# Mutating a minibinder against an acyl-CoA dehydrogenase

The surface this minibinder covered, on an acyl-CoA dehydrogenase from Pseudomonadota, was a helical face where hydrophobic patches lay among polar and charged side chains. All structures and binding outcomes here were predicted by computer, not measured.

Target sequence: MLGEPGQAFDALRYQQGRAIAAQCAEAVGAMEATCELTLEYLKTRKQFGVAIGSFQVLQHRMVDMRAELDQASSMAILAACVADQPDSAERSRALAAAKYIVTRAGRFIAEQCIQLHGGIGLTDEYLGSHYAKHLVMISHQFGDDDHHLEAFVRLMDAA

Starting binder, 91 residues: SLLKRAIKNLIIWLEIMLGAENDKDFKYYLRKLVKAFKNLTMVVKRMGIDSKGLEEVVSEAEKALKKPEVSSEEFRKIINKAIKVAKEMGA

Predicted starting complex, target first:
Amino acid sequence: MLGEPGQAFDALRYQQGRAIAAQCAEAVGAMEATCELTLEYLKTRKQFGVAIGSFQVLQHRMVDMRAELDQASSMAILAACVADQPDSAERSRALAAAKYIVTRAGRFIAEQCIQLHGGIGLTDEYLGSHYAKHLVMISHQFGDDDHHLEAFVRLMDAA
Amino acid sequence: SLLKRAIKNLIIWLEIMLGAENDKDFKYYLRKLVKAFKNLTMVVKRMGIDSKGLEEVVSEAEKALKKPEVSSEEFRKIINKAIKVAKEMGA
């Protein structure tokens, strides 16, 4: 049994922080895989008669997806850096921010993947279910977005 | 390491930008580059890693963004420098 009440909260926050950092790294990995598979799909579409102007619009969406991946990757690195530090308000804020940004990026990337399949033409059955399943798994690992957003806002207000 | 993976993904992203054929996209892509390199600068500073090359890329891209238009030659020069700096950091 833990001794002082503050010590109990410190130990719990330390363990939760390490778990959050690991989950962020795993989620970023899933996002990387999704972006790579989406890029390969778009290259295949180019070979099968997508007009060059249409392909430039699709490249824009790939750039946007990778911009979100970049933000998530940076936050996952930040989470890894602070997870090994003693518990502190700064550590808690960085971990909450990482959870929020990684979760948001995962949803954006999943939405873009789905829209690229539906917005380009008829659904290509071999791609849709794998991408969606990976990104739904990311969402479940972190809980819903409202919970993580509320935690982030509470930590920012307390600062 | 997470940093090496992030740099690898950034290089892929920069190479996609080199494929840009539409002059309207040059400033849009440079704005994304600036944000990405500022993010990476923040991260590597926390890790005690030298950020000078990253900051030089940001400075050059920001100067180009102040211009009314960015030529294909200037755009590709900045992107190629960004790739070189990223590869050196990830080596």
């Amino acid at each position: 049994m833990l001794g002082e009440p503050g010590q109990a909260f410190d130990a719990l926050r330390y363990q939760q922080g390490r778990a959050i950092a690991a989950q962020c790294a795993e989620a970023v990995g899933a996002m990387e895989a999704t972006c790579e598979l989406t890029l390969e799909y778009l290259k295949t579409r180019k070979q099968f008669g997508v007009a060059i102007g249409s392909f430039q619009v699709l490249q824009h969406r790939m750039v946007d997806m990778r911009a979100e991946l970049d933000q998530a990757s940076s936050m996952a690195i930040l989470a890894a850096c602070v997870a090994d530090q003693p518990d502190s308000a700064e550590r808690s804020r960085a971990l909450a921010a990482a959870k929020y940004i990684v979760t948001r990026a995962g949803r954006f990337i999943a939405e873009q993947c789905i829209q690229l399949h539906g917005g380009i033409g008829l659904t290509d059955e071999y791609l849709g279910s794998h991408y969606a399943k990976h990104l739904v798994m990311i969402s479940h690992q972190f809980g819903d977005d409202d919970h993580h957003l509320e935690a982030f806002v509470r930590l920012m207000d307390a600062a | 390491s997470l940093l090496k993976r992030a740099i690898k993904n950034l290089i892929i992203w920069l190479e996609i930008m080199l494929g840009a054929e539409n002059d309207k996209d040059f400033k849009y892509y440079l704005r994304k580059l600036v944000k990405a390199f500022k993010n990476l600068t923040m991260v590597v500073k926390r890790m005690g890693i030298d950020s000078k090359g990253l900051e030089e890329v940001v400075s050059e891209a920001e100067k180009a963004l102040k211009k009314p238009e960015v030529s294909s030659e200037e755009f590709r020069k900045i992107i190629n420098k960004a790739i070189k700096v990223a590869k050196e950091m990830g080596a």

Binder helix 1 lay against target V63, R66 and I77 and reached across to E32, while helix 2 ran from target H60 to C81. Each variant was made from the parent sequence, meaning the best design up to that point. Mutations always refer to the binder.

## E21->P and A36->L

Together, the E21->P and A36->L mutations severely compromised predicted affinity. Loop residue E21 had grazed target Q56, and A36 on helix 2 had grazed target D70. The variant could not be placed reliably on the target, so any explanation is tentative: leucine may have crowded the interface, or proline may have distorted the loop.

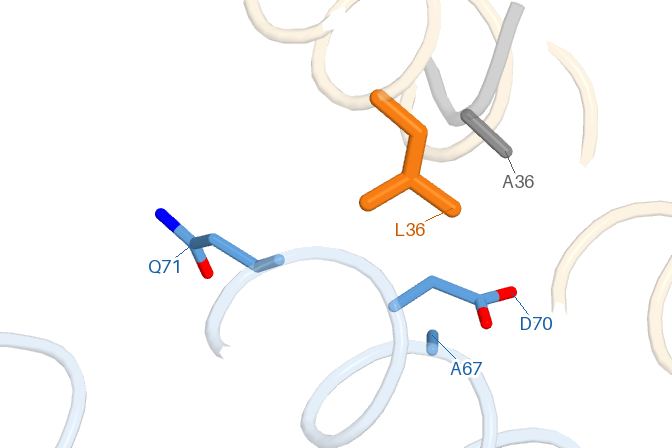
A36->L near target A67, D70 and Q71, with the old side chain gray, the new one orange and target residues blue. Throughout, dashed lines are the polar contacts of just the one model drawn; the text follows the consensus of the predictions, so the two can differ.

## R5->K and N39->S

After R5->K and N39->S, the binder was predicted to bind more loosely. On helix 1, R5 had formed a salt bridge with target E32, which lysine hardly reached. Position 39 on helix 2 made only marginal contact either way, so the lost bridge seemed the likelier cause.

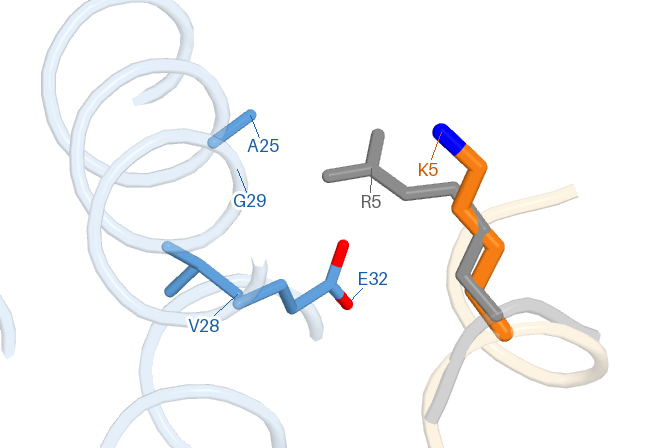
R5->K beside target E32.

## A6->Q

The A6->Q change seemed to help predicted binding, and it entered the parent sequence. Alanine on helix 1 had only brushed target S73 and I77. Glutamine packed against both and hydrogen-bonded to target D70 and S74, suggesting that its length and amide tip suited this partly polar spot.

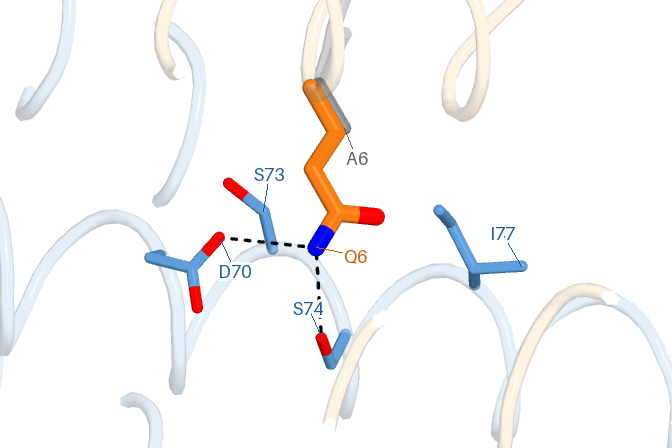
A6->Q among target D70, S73, S74 and I77.

## A20->L and R46->K

With A20->L and R46->K, the modelled binder held the target more tightly, and both were kept. Loop residue A20 had scarcely met target Q59, whereas leucine reached the hydrophobic target V63. On helix 2, lysine rested on target L78 as arginine had. The added nonpolar contact was a plausible cause, but neither mutation was tested alone.

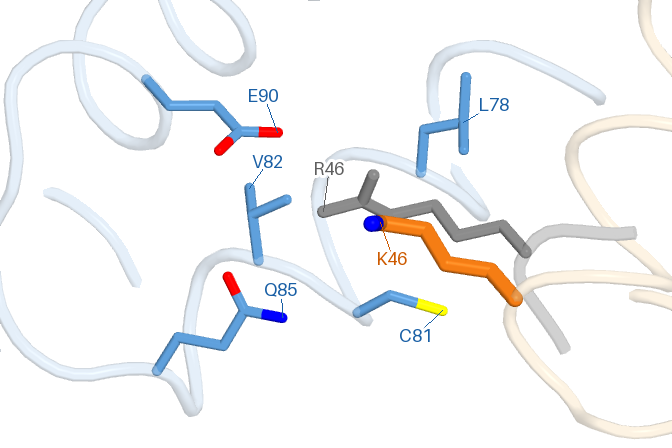
R46->K near target L78, C81 and E90.

## L3->F and Q6->Y

The computed binding outlook for L3->F and Q6->Y was negative. Tyrosine lay against target S73, S74 and I77 but lacked glutamine's hydrogen bonds. Phenylalanine lost most of L3's contact with target I77, and binder I16 came off target V63. The aromatic rings may have been too bulky for helix 1 to sit well.

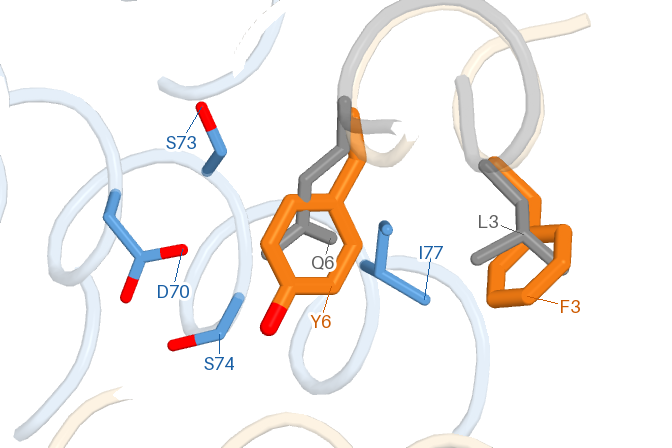
Q6->Y and L3->F facing target D70, S73, S74 and I77.

## L2->M and W13->M

All told, the variant with L2->M and W13->M was predicted to bind more strongly, and it became the parent sequence. M2 added target A76 to leucine's contact with I77. M13 stayed against target V63, R66 and A67, giving up tryptophan's contact with D70 and its hydrogen bond to the V63 backbone.

Farther along helix 1, binder I16 met target Q59 and the G19 backbone bonded to target Q56, although some other contacts lapsed. Flexible methionines may have let the helix settle better.

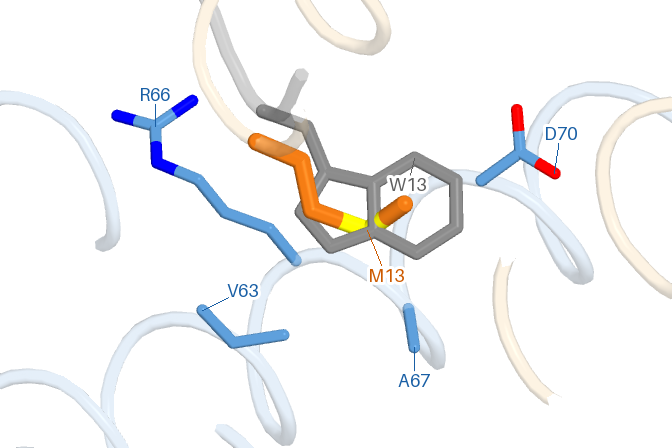
W13->M beside target V63, R66, A67 and D70.

## Q6->N and G19->T

The Q6->N and G19->T mutations left predicted affinity about level and were not kept. The shorter asparagine hydrogen-bonded to target S73 and S74 instead of D70 and S74. Threonine retained the backbone bond to target Q56 and added a bond to Q59, perhaps offset by lost packing at binder M13 and I16.

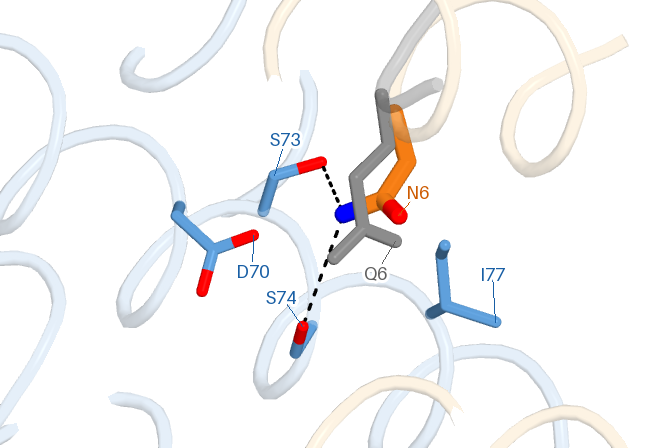
Q6->N among target D70, S73, S74 and I77.

## L10->Q and G19->D

After L10->Q and G19->D, the binder was expected to bind much as before, so the parent sequence stood. On helix 1, glutamine turned a glancing contact with target D70 into packing and a hydrogen bond. Aspartate preserved the backbone bond to target Q56. Binder N9 lost its bond to target E32, possibly cancelling any gain.

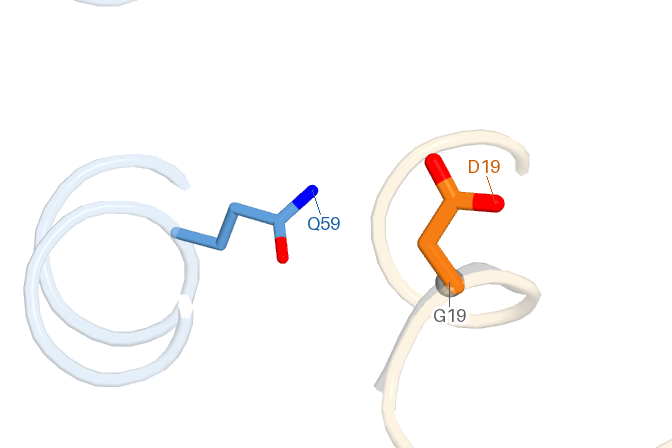
G19->D near target Q59.

## K32->I and L40->Y

The K32->I and L40->Y changes on helix 2 seemed to do nothing for predicted binding and were dropped. Isoleucine leaned on target A67 as lysine had, suggesting that this contact needed no charge. Position 40 only skimmed target S74 with either side chain.

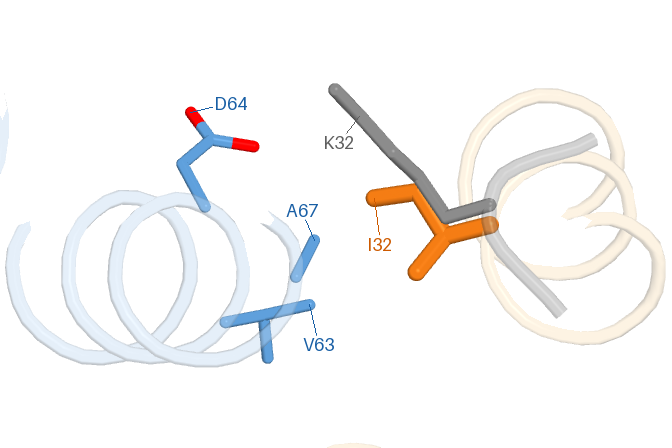
K32->I near target V63, D64 and A67.

## Q6->M and I12->T

With Q6->M and I12->T, the modelled binder bound much like the parent sequence, which stayed in place. Methionine lay against target S73 and S74 without glutamine's hydrogen bonds, so those bonds appeared dispensable here. On helix 1, threonine maintained isoleucine's contact with target R66, while binder N9 shifted its hydrogen bonding from target E32 to R66.

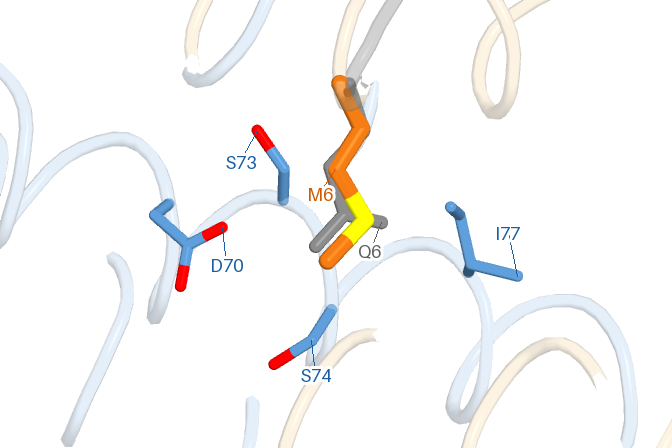
Q6->M among target D70, S73, S74 and I77.

## A36->K and V43->I

For A36->K and V43->I, the computed binding outlook was strongly negative. Unlike alanine, lysine made a salt bridge with target D70 and bonded to the backbone of A67. But I43 lost nearly all of valine's packing against target S74, I77 and L78, and binder Y28, N39 and M42 lost packing too. The larger side chains may have levered helix 2 out of position.

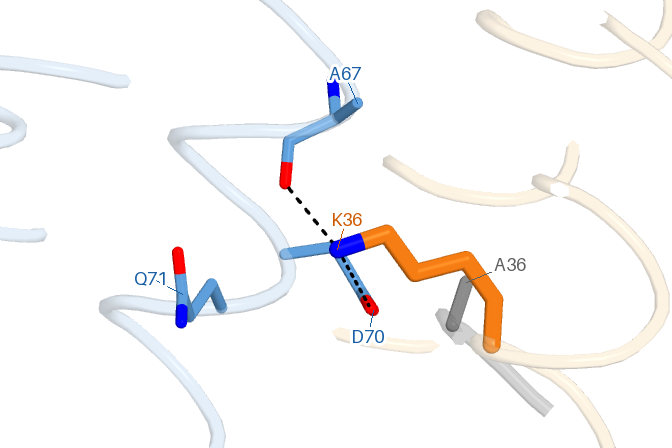
A36->K facing target A67, D70 and Q71.

## I12->T and V58->I

Overall, the variant with I12->T and V58->I was predicted to bind no differently and was set aside. Threonine again held the contact with target R66, suggesting that a smaller, polar side chain sufficed. Position 58, on helix 3, had no lasting target contact before or after.

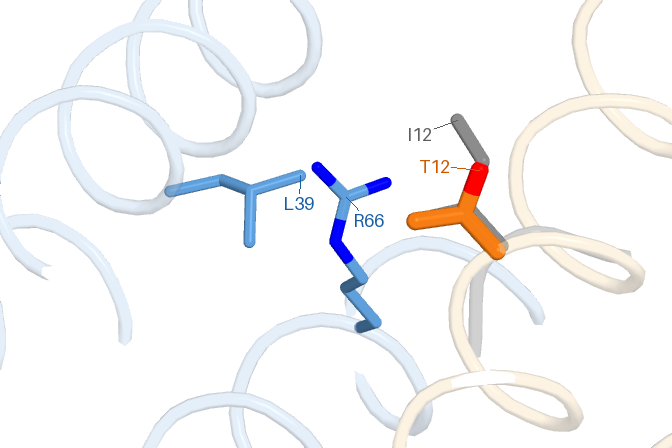
I12->T near target L39 and R66.

## N22->R and N39->T

The N22->R and N39->T mutations spared predicted affinity without improving it, and neither was retained. Loop position 22 stayed at the fringe of target Q56. Threonine kept asparagine's contact with target S74 and added a hydrogen bond to Q71, though lost packing at binder M13, E21 and M42 may have balanced this.

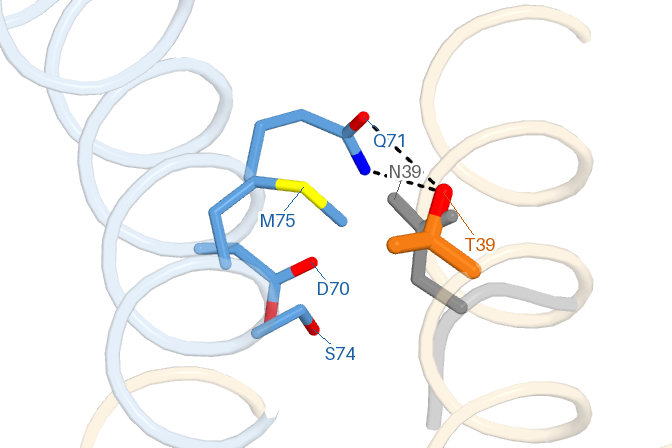
N39->T beside target Q71 and S74.

## K35->F and A36->K

After K35->F and A36->K, the binder was expected to bind far more loosely. Phenylalanine lost K35's faint contact with target Q71. K36 again bridged to target D70, while binder Y28 lost its hold on target D64 and binder N39 its packing against target S74. This second large drop, now with V43 unchanged, pointed to crowding at position 36.

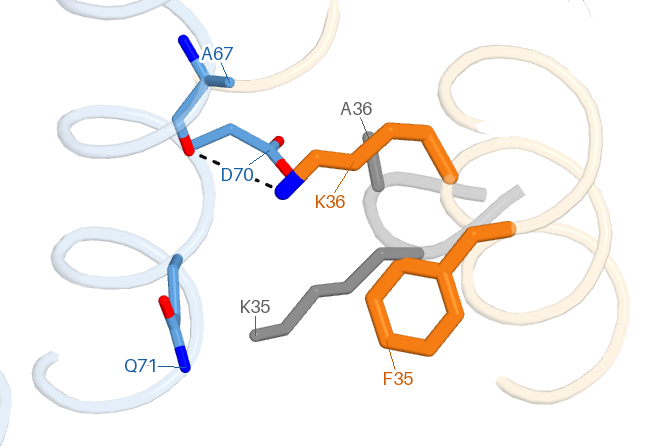
A36->K and K35->F near target A67, D70 and Q71.

## N39->D

The N39->D change appeared to make no difference to predicted binding and was not adopted. Aspartate only brushed target Q71 and S74, where asparagine had packed against S74, implying that this contact contributed little.

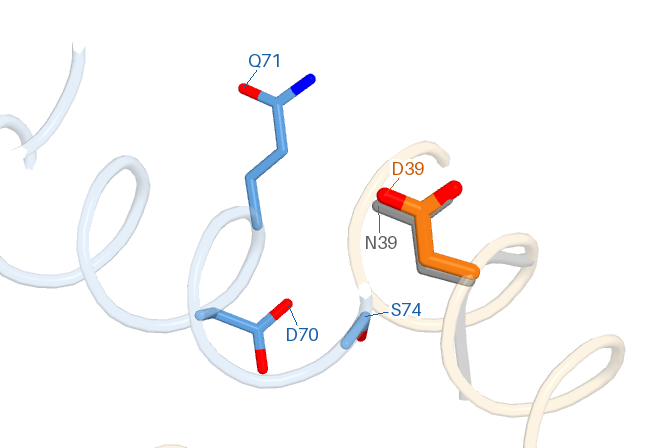
N39->D near target D70, Q71 and S74.

## Q6->A and L20->A

With Q6->A and L20->A, the binder was predicted to bind about as well as the parent sequence, which was retained. A6 lacked the hydrogen bonds to target D70 and S74, and A20 lost leucine's packing, by then against target Q59. Binder N39 gained a bond to target D70, but the contacts did not clearly explain why reversing previously adopted mutations cost so little.

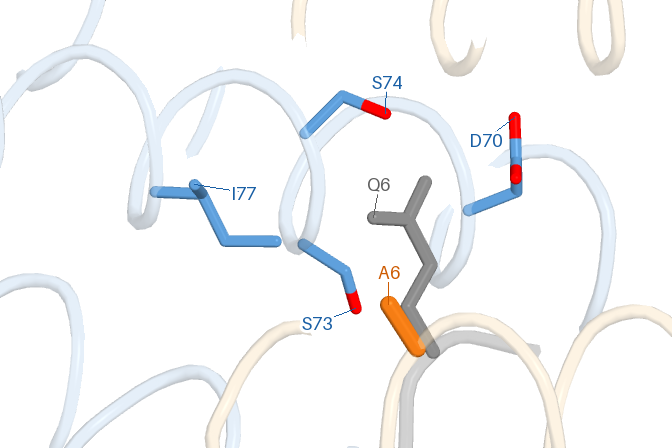
Q6->A among target D70, S73, S74 and I77.

## The resulting design

The best design carried L2->M, A6->Q, W13->M, A20->L and R46->K. Its predicted binding was far better than that of the starting binder, and its interface was modelled with confidence.

Final sequence: SMLKRQIKNLIIMLEIMLGLENDKDFKYYLRKLVKAFKNLTMVVKKMGIDSKGLEEVVSEAEKALKKPEVSSEEFRKIINKAIKVAKEMGA

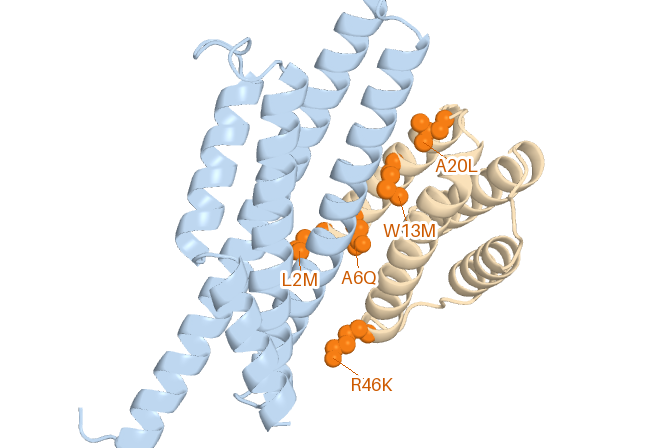
The whole final complex, with the target pale blue, the binder pale orange and side chains that differ from the start as orange spheres.

## What this target wants

The predictions favored nonpolar packing on two target patches. Binder M13, I16, M17 and Y29 gathered around target V63, while binder M2, M42, V43 and K46 covered the region of target I77 and L78. Methionines at positions 2 and 13 were favored as a pair.

Polar contacts flanked this packing. Binder R5 and K46 formed salt bridges with target E32 and E90, respectively, with arginine apparently preferred at position 5. Binder Y28 and Y29 hydrogen-bonded to target D64 and H60. Glutamine at binder position 6 helped early, though later variants tolerated asparagine, methionine or alanine there. Binder positions 12, 19, 32 and 39 also accepted substitutes.

The predictions disfavored aromatic rings at binder positions 3 and 6 together. Above all, they favored keeping position 36 small: every variant that enlarged it, always alongside another mutation, fared far worse, even when it gained a salt bridge.